Minibinder variants against a YdhG-like domain

A methionine in a loop lies among the aromatic residues of this site on the target, a YdhG-like domain-containing protein from the Terrabacteria group. The binder is a helical minibinder of 91 residues.

Target sequence: MEQIEEYIEEIEEKWQAAYKELAQTIAENIPEGFVLQMQYGMPTYVVPLSVFPEGYLNRKDEPLPFISLGAQKKHLALYHMGIMGNKELLQWFQEEYKKVVPTKLNMGKSCIRFTNTKTIPYALIGELVSKISMDEWIASYNLYKAKKDRD

Starting binder sequence: SRPMRRAIAREGARLVGTGIEFDGLLDRLFNAGLTALAMEDGLVESDDLTEAEFDALVARYSGRTLQAITFFVQDAARSVFEEEERQRRAQ

Folding the sequences together gives this model.
Amino acid sequence: MEQIEEYIEEIEEKWQAAYKELAQTIAENIPEGFVLQMQYGMPTYVVPLSVFPEGYLNRKDEPLPFISLGAQKKHLALYHMGIMGNKELLQWFQEEYKKVVPTKLNMGKSCIRFTNTKTIPYALIGELVSKISMDEWIASYNLYKAKKDRD
Amino acid sequence: SRPMRRAIAREGARLVGTGIEFDGLLDRLFNAGLTALAMEDGLVESDDLTEAEFDALVARYSGRTLQAITFFVQDAARSVFEEEERQRRAQ
């Protein structure tokens, strides 16, 4: 948590309060076992090496990442590595977003963007980040590894 | 696939030093990988796809395939980020 406080102090003031609330929301709702660390220059929830010692992409010193939260020039970005690969989860999130935010969802292929800090749907984000367990995420990665080995 | 992985890596190398933000980088890499895969599978004939054509491809591929693209894209994005950090420190 001290790393998040340091990160927040370094981002633009206009994002700080919303970042704090998003970070707290994610911490309160993310499934058991994920651990927060700095990765890619931003706070990232990962599968700890004590649980998955194989690491990420044959790098045994780098834990498998899951969710990151960062501030960019024009928005906050929530990076969720599992949403594009889970079509039911993606569809559910898109439909629920329409119900609670009056403006269009701003989403890239691997991120959800928040340009207006007054409309961030914290409760929905908490629900989103709760929906893939650490065991499910490891299983998803192991399926990917099996496909990569055959290629 | 090898063509998909090569396309992602090539786009990543092209984007080093451009100042692209991480979310834009992820989008560019994902689209490069998806395009290459679709061309290999004979679903598209060129690399100048519209957003509607990208959406159609996303709908057509399985979640498992899209997940695999995401893992390759994240790794390539990390490499771009690390190379930009090395360049910044060298200045």
């Amino acid at each position: 948590m001290e790393q998040i406080e340091e990160y927040i102090e370094e981002i633009e003031e206009k994002w700080q309060a919303a970042y704090k609330e998003l970070a707290q929301t994610i911490a309160e709702n993310i499934p058991e076992g994920f651990v927060l660390q700095m990765q890619y220059g931003m706070p990232t929830y990962v599968v700890p090496l004590s649980v998955f010692p194989e690491g990420y992409l044959n790098r045994k010193d780098e834990p498998l990442p899951f969710i990151s939260l960062g501030a960019q020039k024009k928005h906050l970005a929530l990076y969720h590595m599992g949403i594009m690969g889970n079509k039911e989860l993606l569809q559910w999130f898109q439909e629920e977003y329409k119900k609670v935010v009056p403006t269009k969802l701003n989403m890239g292929k691997s991120c959800i963007r928040f340009t207006n800090t007054k409309t961030i749907p914290y409760a929905l984000i908490g629900e989103l980040v709760s929906k893939i367990s650490m065991d499910e995420w490891i299983a998803s990665y192991n399926l990917y590894k099996a496909k990569k080995d055959r290629d | 696939s090898r063509p998909m992985r090569r396309a992602i890596a090539r786009e990543g190398a092209r984007l080093v030093g451009t100042g692209i933000e991480f979310d834009g980088l992820l989008d560019r890499l994902f689209n490069a990988g998806l395009t290459a895969l679709a061309m290999e599978d004979g679903l598209v004939e060129s690399d100048d796809l519209t957003e509607a054509e990208f959406d159609a491809l996303v709908a057509r591929y399985s979640g498992r395939t899209l997940q695999a693209i995401t893992f390759f894209v994240q790794d390539a994005a990390r490499s771009v980020f690390e190379e930009e950090e090395r360049q910044r420190r060298a200045q």

Binder helix 4 runs over that methionine, target M81, and reaches target Y56, W137, Y141 and Y144. Binder helix 2 meets the target strands bearing H75, Y79 and R113, while helix 3 touches target M84 and K87. All structures and binding outcomes here are computational estimates, and none has been measured. Each design is compared with the parent, the best design so far, beginning with the starting binder.

1. D23Y+D27Q+D75Y is a far poorer predicted binder than the parent. In the parent, binder D23 and D27 both form salt bridges with target R113, D23 hydrogen bonds to target H75, and binder D75 rests on target L57. The variant cannot be placed reliably on the target. Losing both carboxylates beside the arginine, or crowding the strands with a tyrosine, may be responsible.

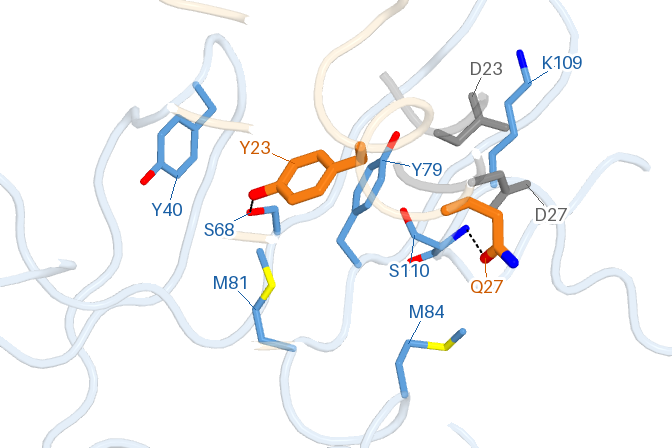
Binder mutations D23Y+D27Q, with old side chains in gray, new ones in orange and target residues, including Y79, M81 and K109, in blue. Each close-up shows one of several predicted models, with close polar atoms joined by dashes; the text follows the consensus of the predictions, so the two can differ.

2. With F22I+F30I+F81D, computed binding goes down. Binder F22 lies against target Y40, M42 and Y79, whereas the shorter, branched I22 only grazes its surroundings, and neighboring E21 and D23 each lose a hydrogen bond. Binder D81 gives up target Y40, although I30 adds target M84 and S110. The lost aromatic packing plausibly outweighs the gains.

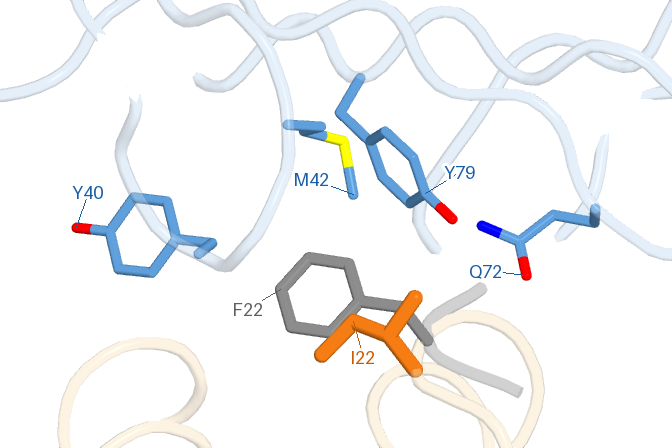
Binder mutation F22I with target Y40, M42, Q72 and Y79.

3. Predicted affinity is much lower for E21N+Q67Y+D75V. Binder N21 loses the glutamate's contacts with target Q72 and K73. Binder Y67 hydrogen bonds to the backbone of target G82 instead of M81, while V75 still touches target L57. Binder T70 also leaves target M81, and F71 loses its backbone hydrogen bond, suggesting that helix 4 sits differently.

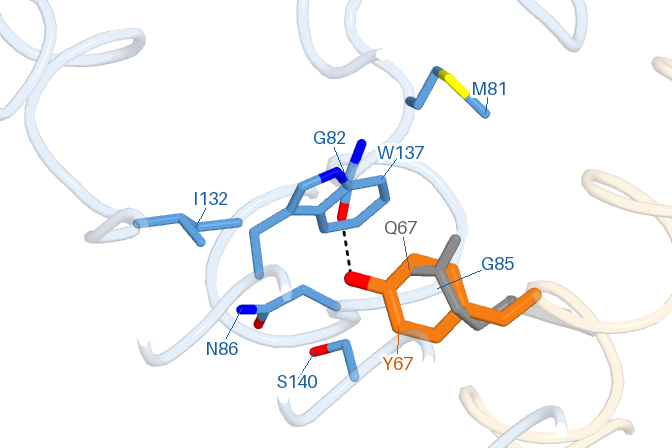
Binder mutation Q67Y with target M81, G82, G85, W137 and S140.

4. F22V+F71E is predicted to be strongly deleterious. In the parent, binder F71 nestles among target Y56, M81, W137, Y141 and Y144, and binder F22 covers the patch around target M42. No dependable complex emerges for the variant. A carboxylate is probably costly among those rings and valine covers less surface, but the two effects cannot be separated.

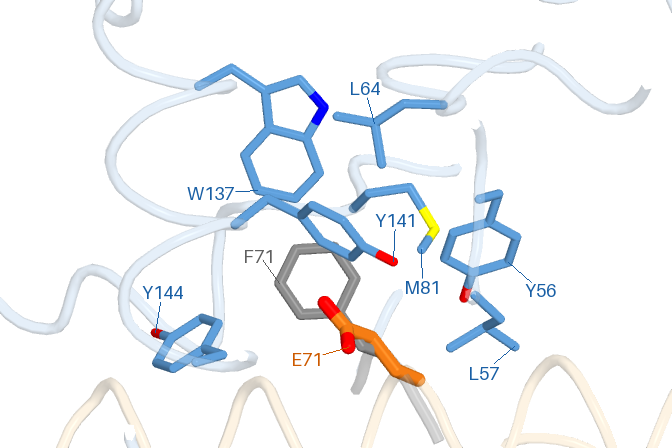
Binder mutation F71E with target Y56, M81, W137, Y141 and Y144.

5. A68V+F71L is predicted to be neutral, and the parent stays. Binder V68 touches target Y144 as alanine does. Binder L71 packs less widely than phenylalanine but keeps target Y141, Y144 and the backbone hydrogen bond to Y56, while binder D75 gains a salt bridge with target R59. In this combination, a smaller hydrophobic side chain seems sufficient at position 71.

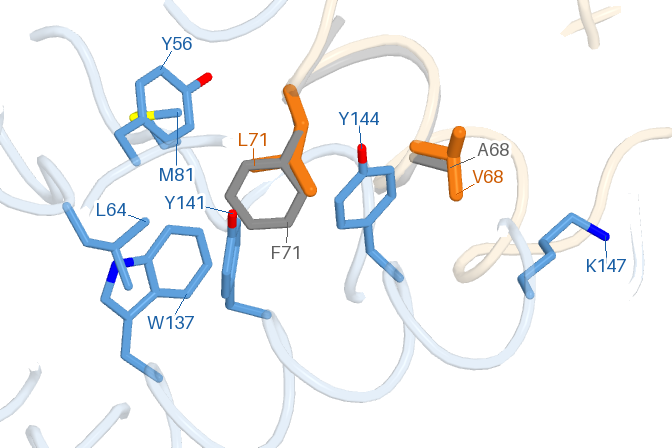
Binder mutations A68V+F71L with target Y56, W137, Y141 and Y144.

6. F30W+A68L is level with the parent by the score and is not kept. Binder W30 stays on target K109, reaches M84 and hydrogen bonds to S110, and binder L68 extends to target K147. Hydrogen bonds from binder N31 to target K109 and from binder F71 to target Y56 disappear, perhaps cancelling what the larger side chains add.

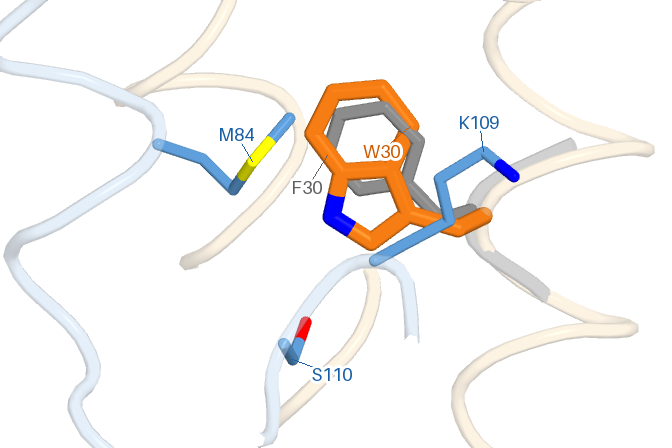
Binder mutation F30W with target M84, K109 and S110.

7. Computed binding goes down sharply with E21Y+N31D+T70W. Binder Y21 has no lasting hold on target Q72 or K73, while D31 turns a hydrogen bond with target K109 into a salt bridge. Binder W70 spreads from target M81 to K109 and S110, but binder D23, V58 and A68 each lose a contact. The bulky indole may unsettle the interface, compounding the loss at position 21.

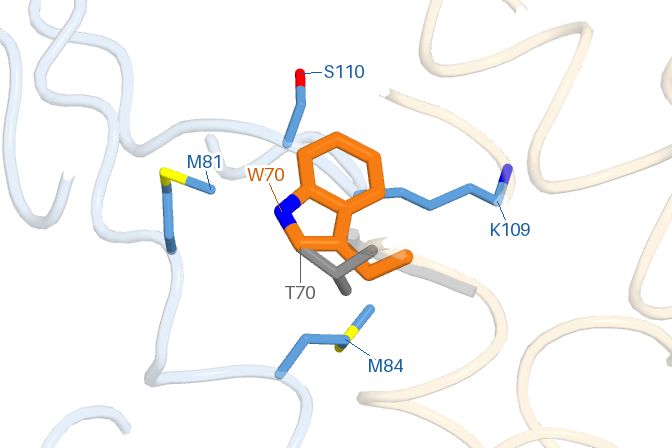
Binder mutation T70W with target M81, M84, K109 and S110.

8. G24Q is a better predicted binder and becomes the parent. Neither glycine nor glutamine makes a persistent target contact from this position in binder helix 2, so contacts do not explain the gain. Glutamine favors helices more than glycine does, and it might steady the turn that carries binder D23 and D27.

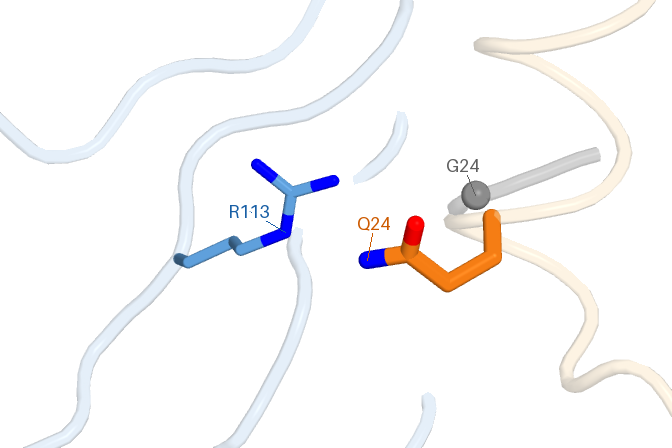
Binder mutation G24Q with target R113.

9. Predicted affinity is higher with F72E+D75G, and both mutations are carried forward. On binder helix 4, E72 preserves the packing against target Y144 and adds a hydrogen bond to it, plus a salt bridge with target K148. Binder G75 only brushes target L57, where aspartate rests, and Y56. The new polar contacts are a likely source of the gain, though removing the aspartate may also contribute.

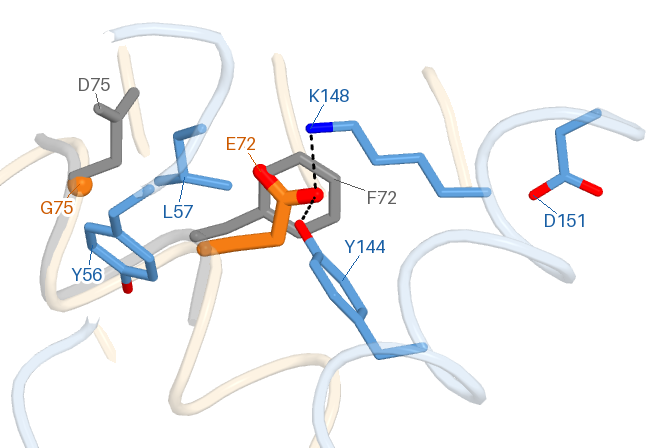
Binder mutations F72E+D75G with target Y56, L57, Y144 and K148.

10. F54L+F71R+E82G is far inferior by the score. In the parent, binder F54 skims target K109, F71 occupies the target's aromatic cluster, and E82 pairs with target R59. The variant's position on the target is uncertain. As in design 4, a charge at position 71 is a likely cause, but the lost salt bridge could matter too.

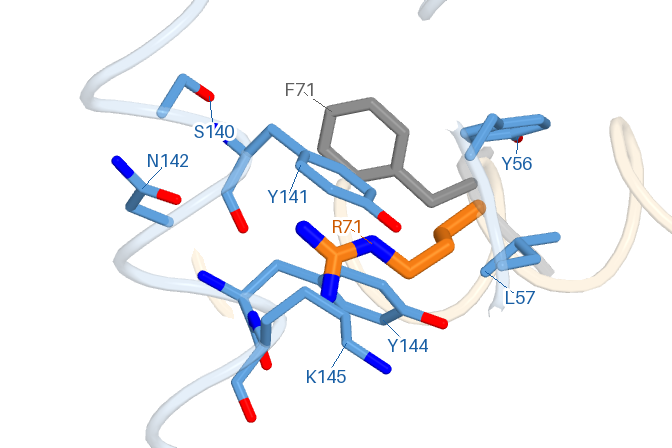
Binder mutation F71R, laid onto the parent's pose, with target Y56, S140, Y141 and Y144.

11. R60L+R64K leaves computed binding about the same, so the parent stands. Binder position 60, in helix 3, hardly reaches target K87 as either arginine or leucine. Binder K64 lies against target L143 just as R64 does, presumably because both offer a long aliphatic stem.

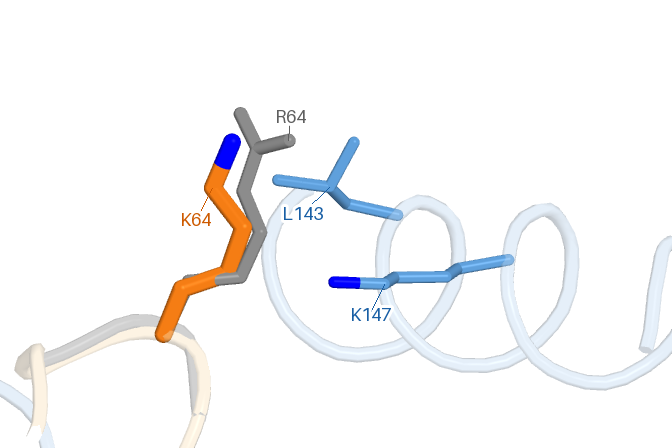
Binder mutation R64K with target L143 and K147.

12. L26Q is predicted to be neutral and is not adopted. Glutamine at this position in binder helix 2 retains the packing against target Y79 and S110 and adds a hydrogen bond to S110. That bond may only repay the cost of taking an amide out of water.

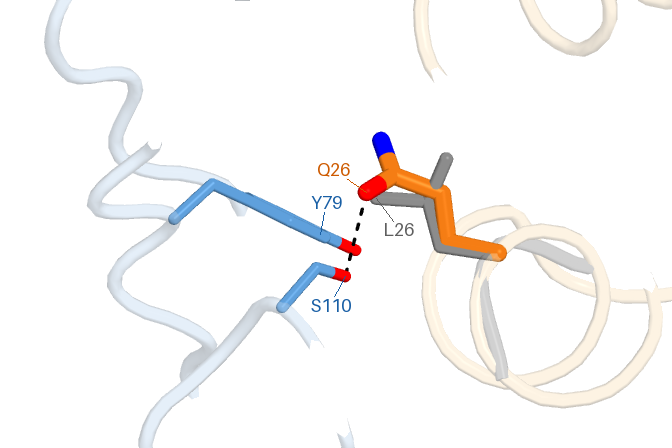
Binder mutation L26Q with target Y79 and S110.

13. R5T+S79D+F81L is superior by the score and becomes the parent. Binder D79 forms a salt bridge with target R59 from a helix 4 position where serine has no stable contact. Binder L81 keeps target Y40 but loses G41, and position 5 in helix 1 remains marginal. The added charge pair is the simplest explanation, although it is not tested alone.

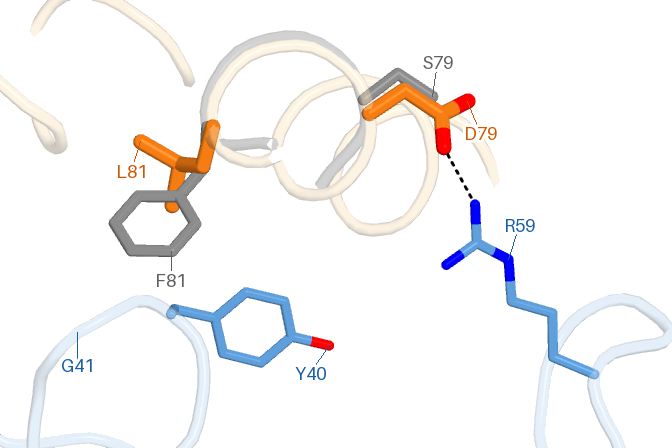
Binder mutations S79D+F81L with target Y40, G41 and R59.

14. Predicted affinity is essentially unchanged by D23S+R64A+Q67N, and the parent is retained. Binder S23 replaces the salt bridge to target R113 with a hydrogen bond and keeps target H75 and Y79, so a small polar residue appears adequate while binder D27 is present. The shorter binder A64 and N67 largely withdraw from target L143 and from M81, G85 and W137, respectively, at no evident net cost.

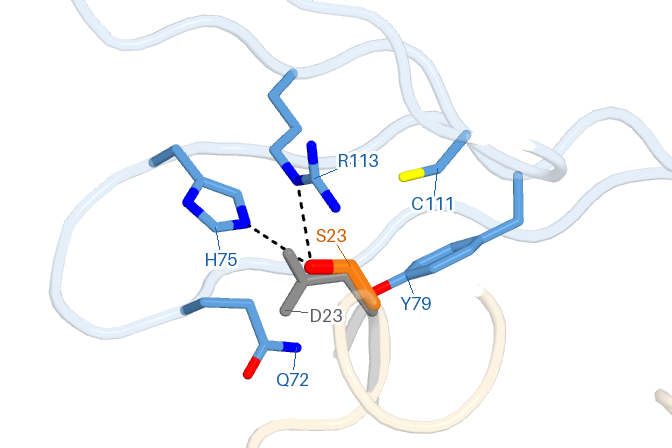
Binder mutation D23S with target Q72, H75, Y79 and R113.

15. R64E+E72D is a comparable predicted binder and does not replace the parent. Binder E64 stays on target L143 and gains a salt bridge with K147. Binder D72 keeps the hydrogen bond to target Y144 and the salt bridge with K148, but no longer packs against the tyrosine. The gain and loss may offset each other, or both may be small.

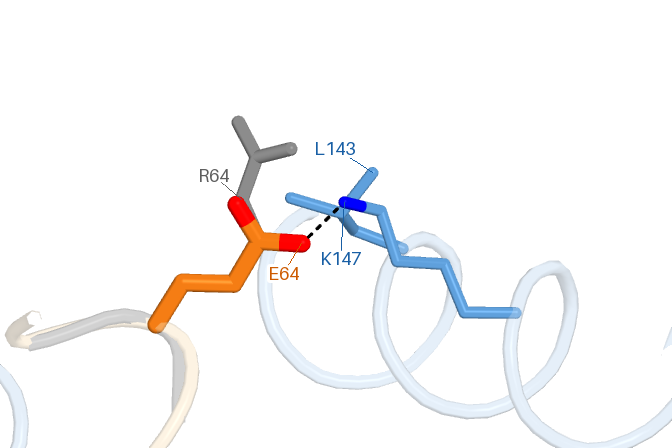
Binder mutation R64E with target L143 and K147.

The best overall is design 13, which differs from the start by R5T+G24Q+F72E+D75G+S79D+F81L. It is a far better predicted binder than the start, and its interface is modelled with confidence.

Final binder sequence: SRPMTRAIAREGARLVGTGIEFDQLLDRLFNAGLTALAMEDGLVESDDLTEAEFDALVARYSGRTLQAITFEVQGAARDVLEEEERQRRAQ

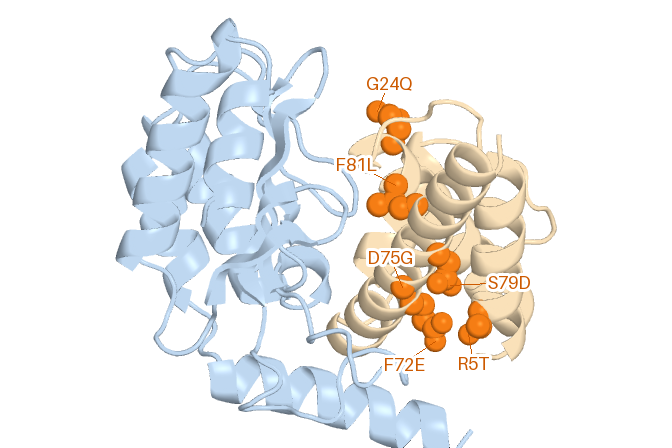
The final complex, with the target in pale blue, the binder in pale orange and side chains that differ from the start as orange spheres.

Against this target, the predictions favor two hydrophobic anchors: binder F71 in the aromatic cluster around target M81, and binder F22 against target Y40, M42 and Y79. Leucine is tolerated at 71, whereas both designs with a branched aliphatic residue at 22 fare worse. Near the target strands, the favored designs keep binder E21 beside target Q72 and K73, a small polar residue at 23, and D27 opposite target R113. They also carry glutamine instead of glycine at binder position 24, and acidic residues at 72 and 79 facing target K148 and R59. Binder positions 26, 60, 64 and 68 accept the alternatives tried.

The predictions disfavor designs that put a charge at binder position 71, replace E21, remove both carboxylates at 23 and 27, or place large aromatic residues at 23, 67 or 70. Each of these cautions is inferred from designs with several mutations at once.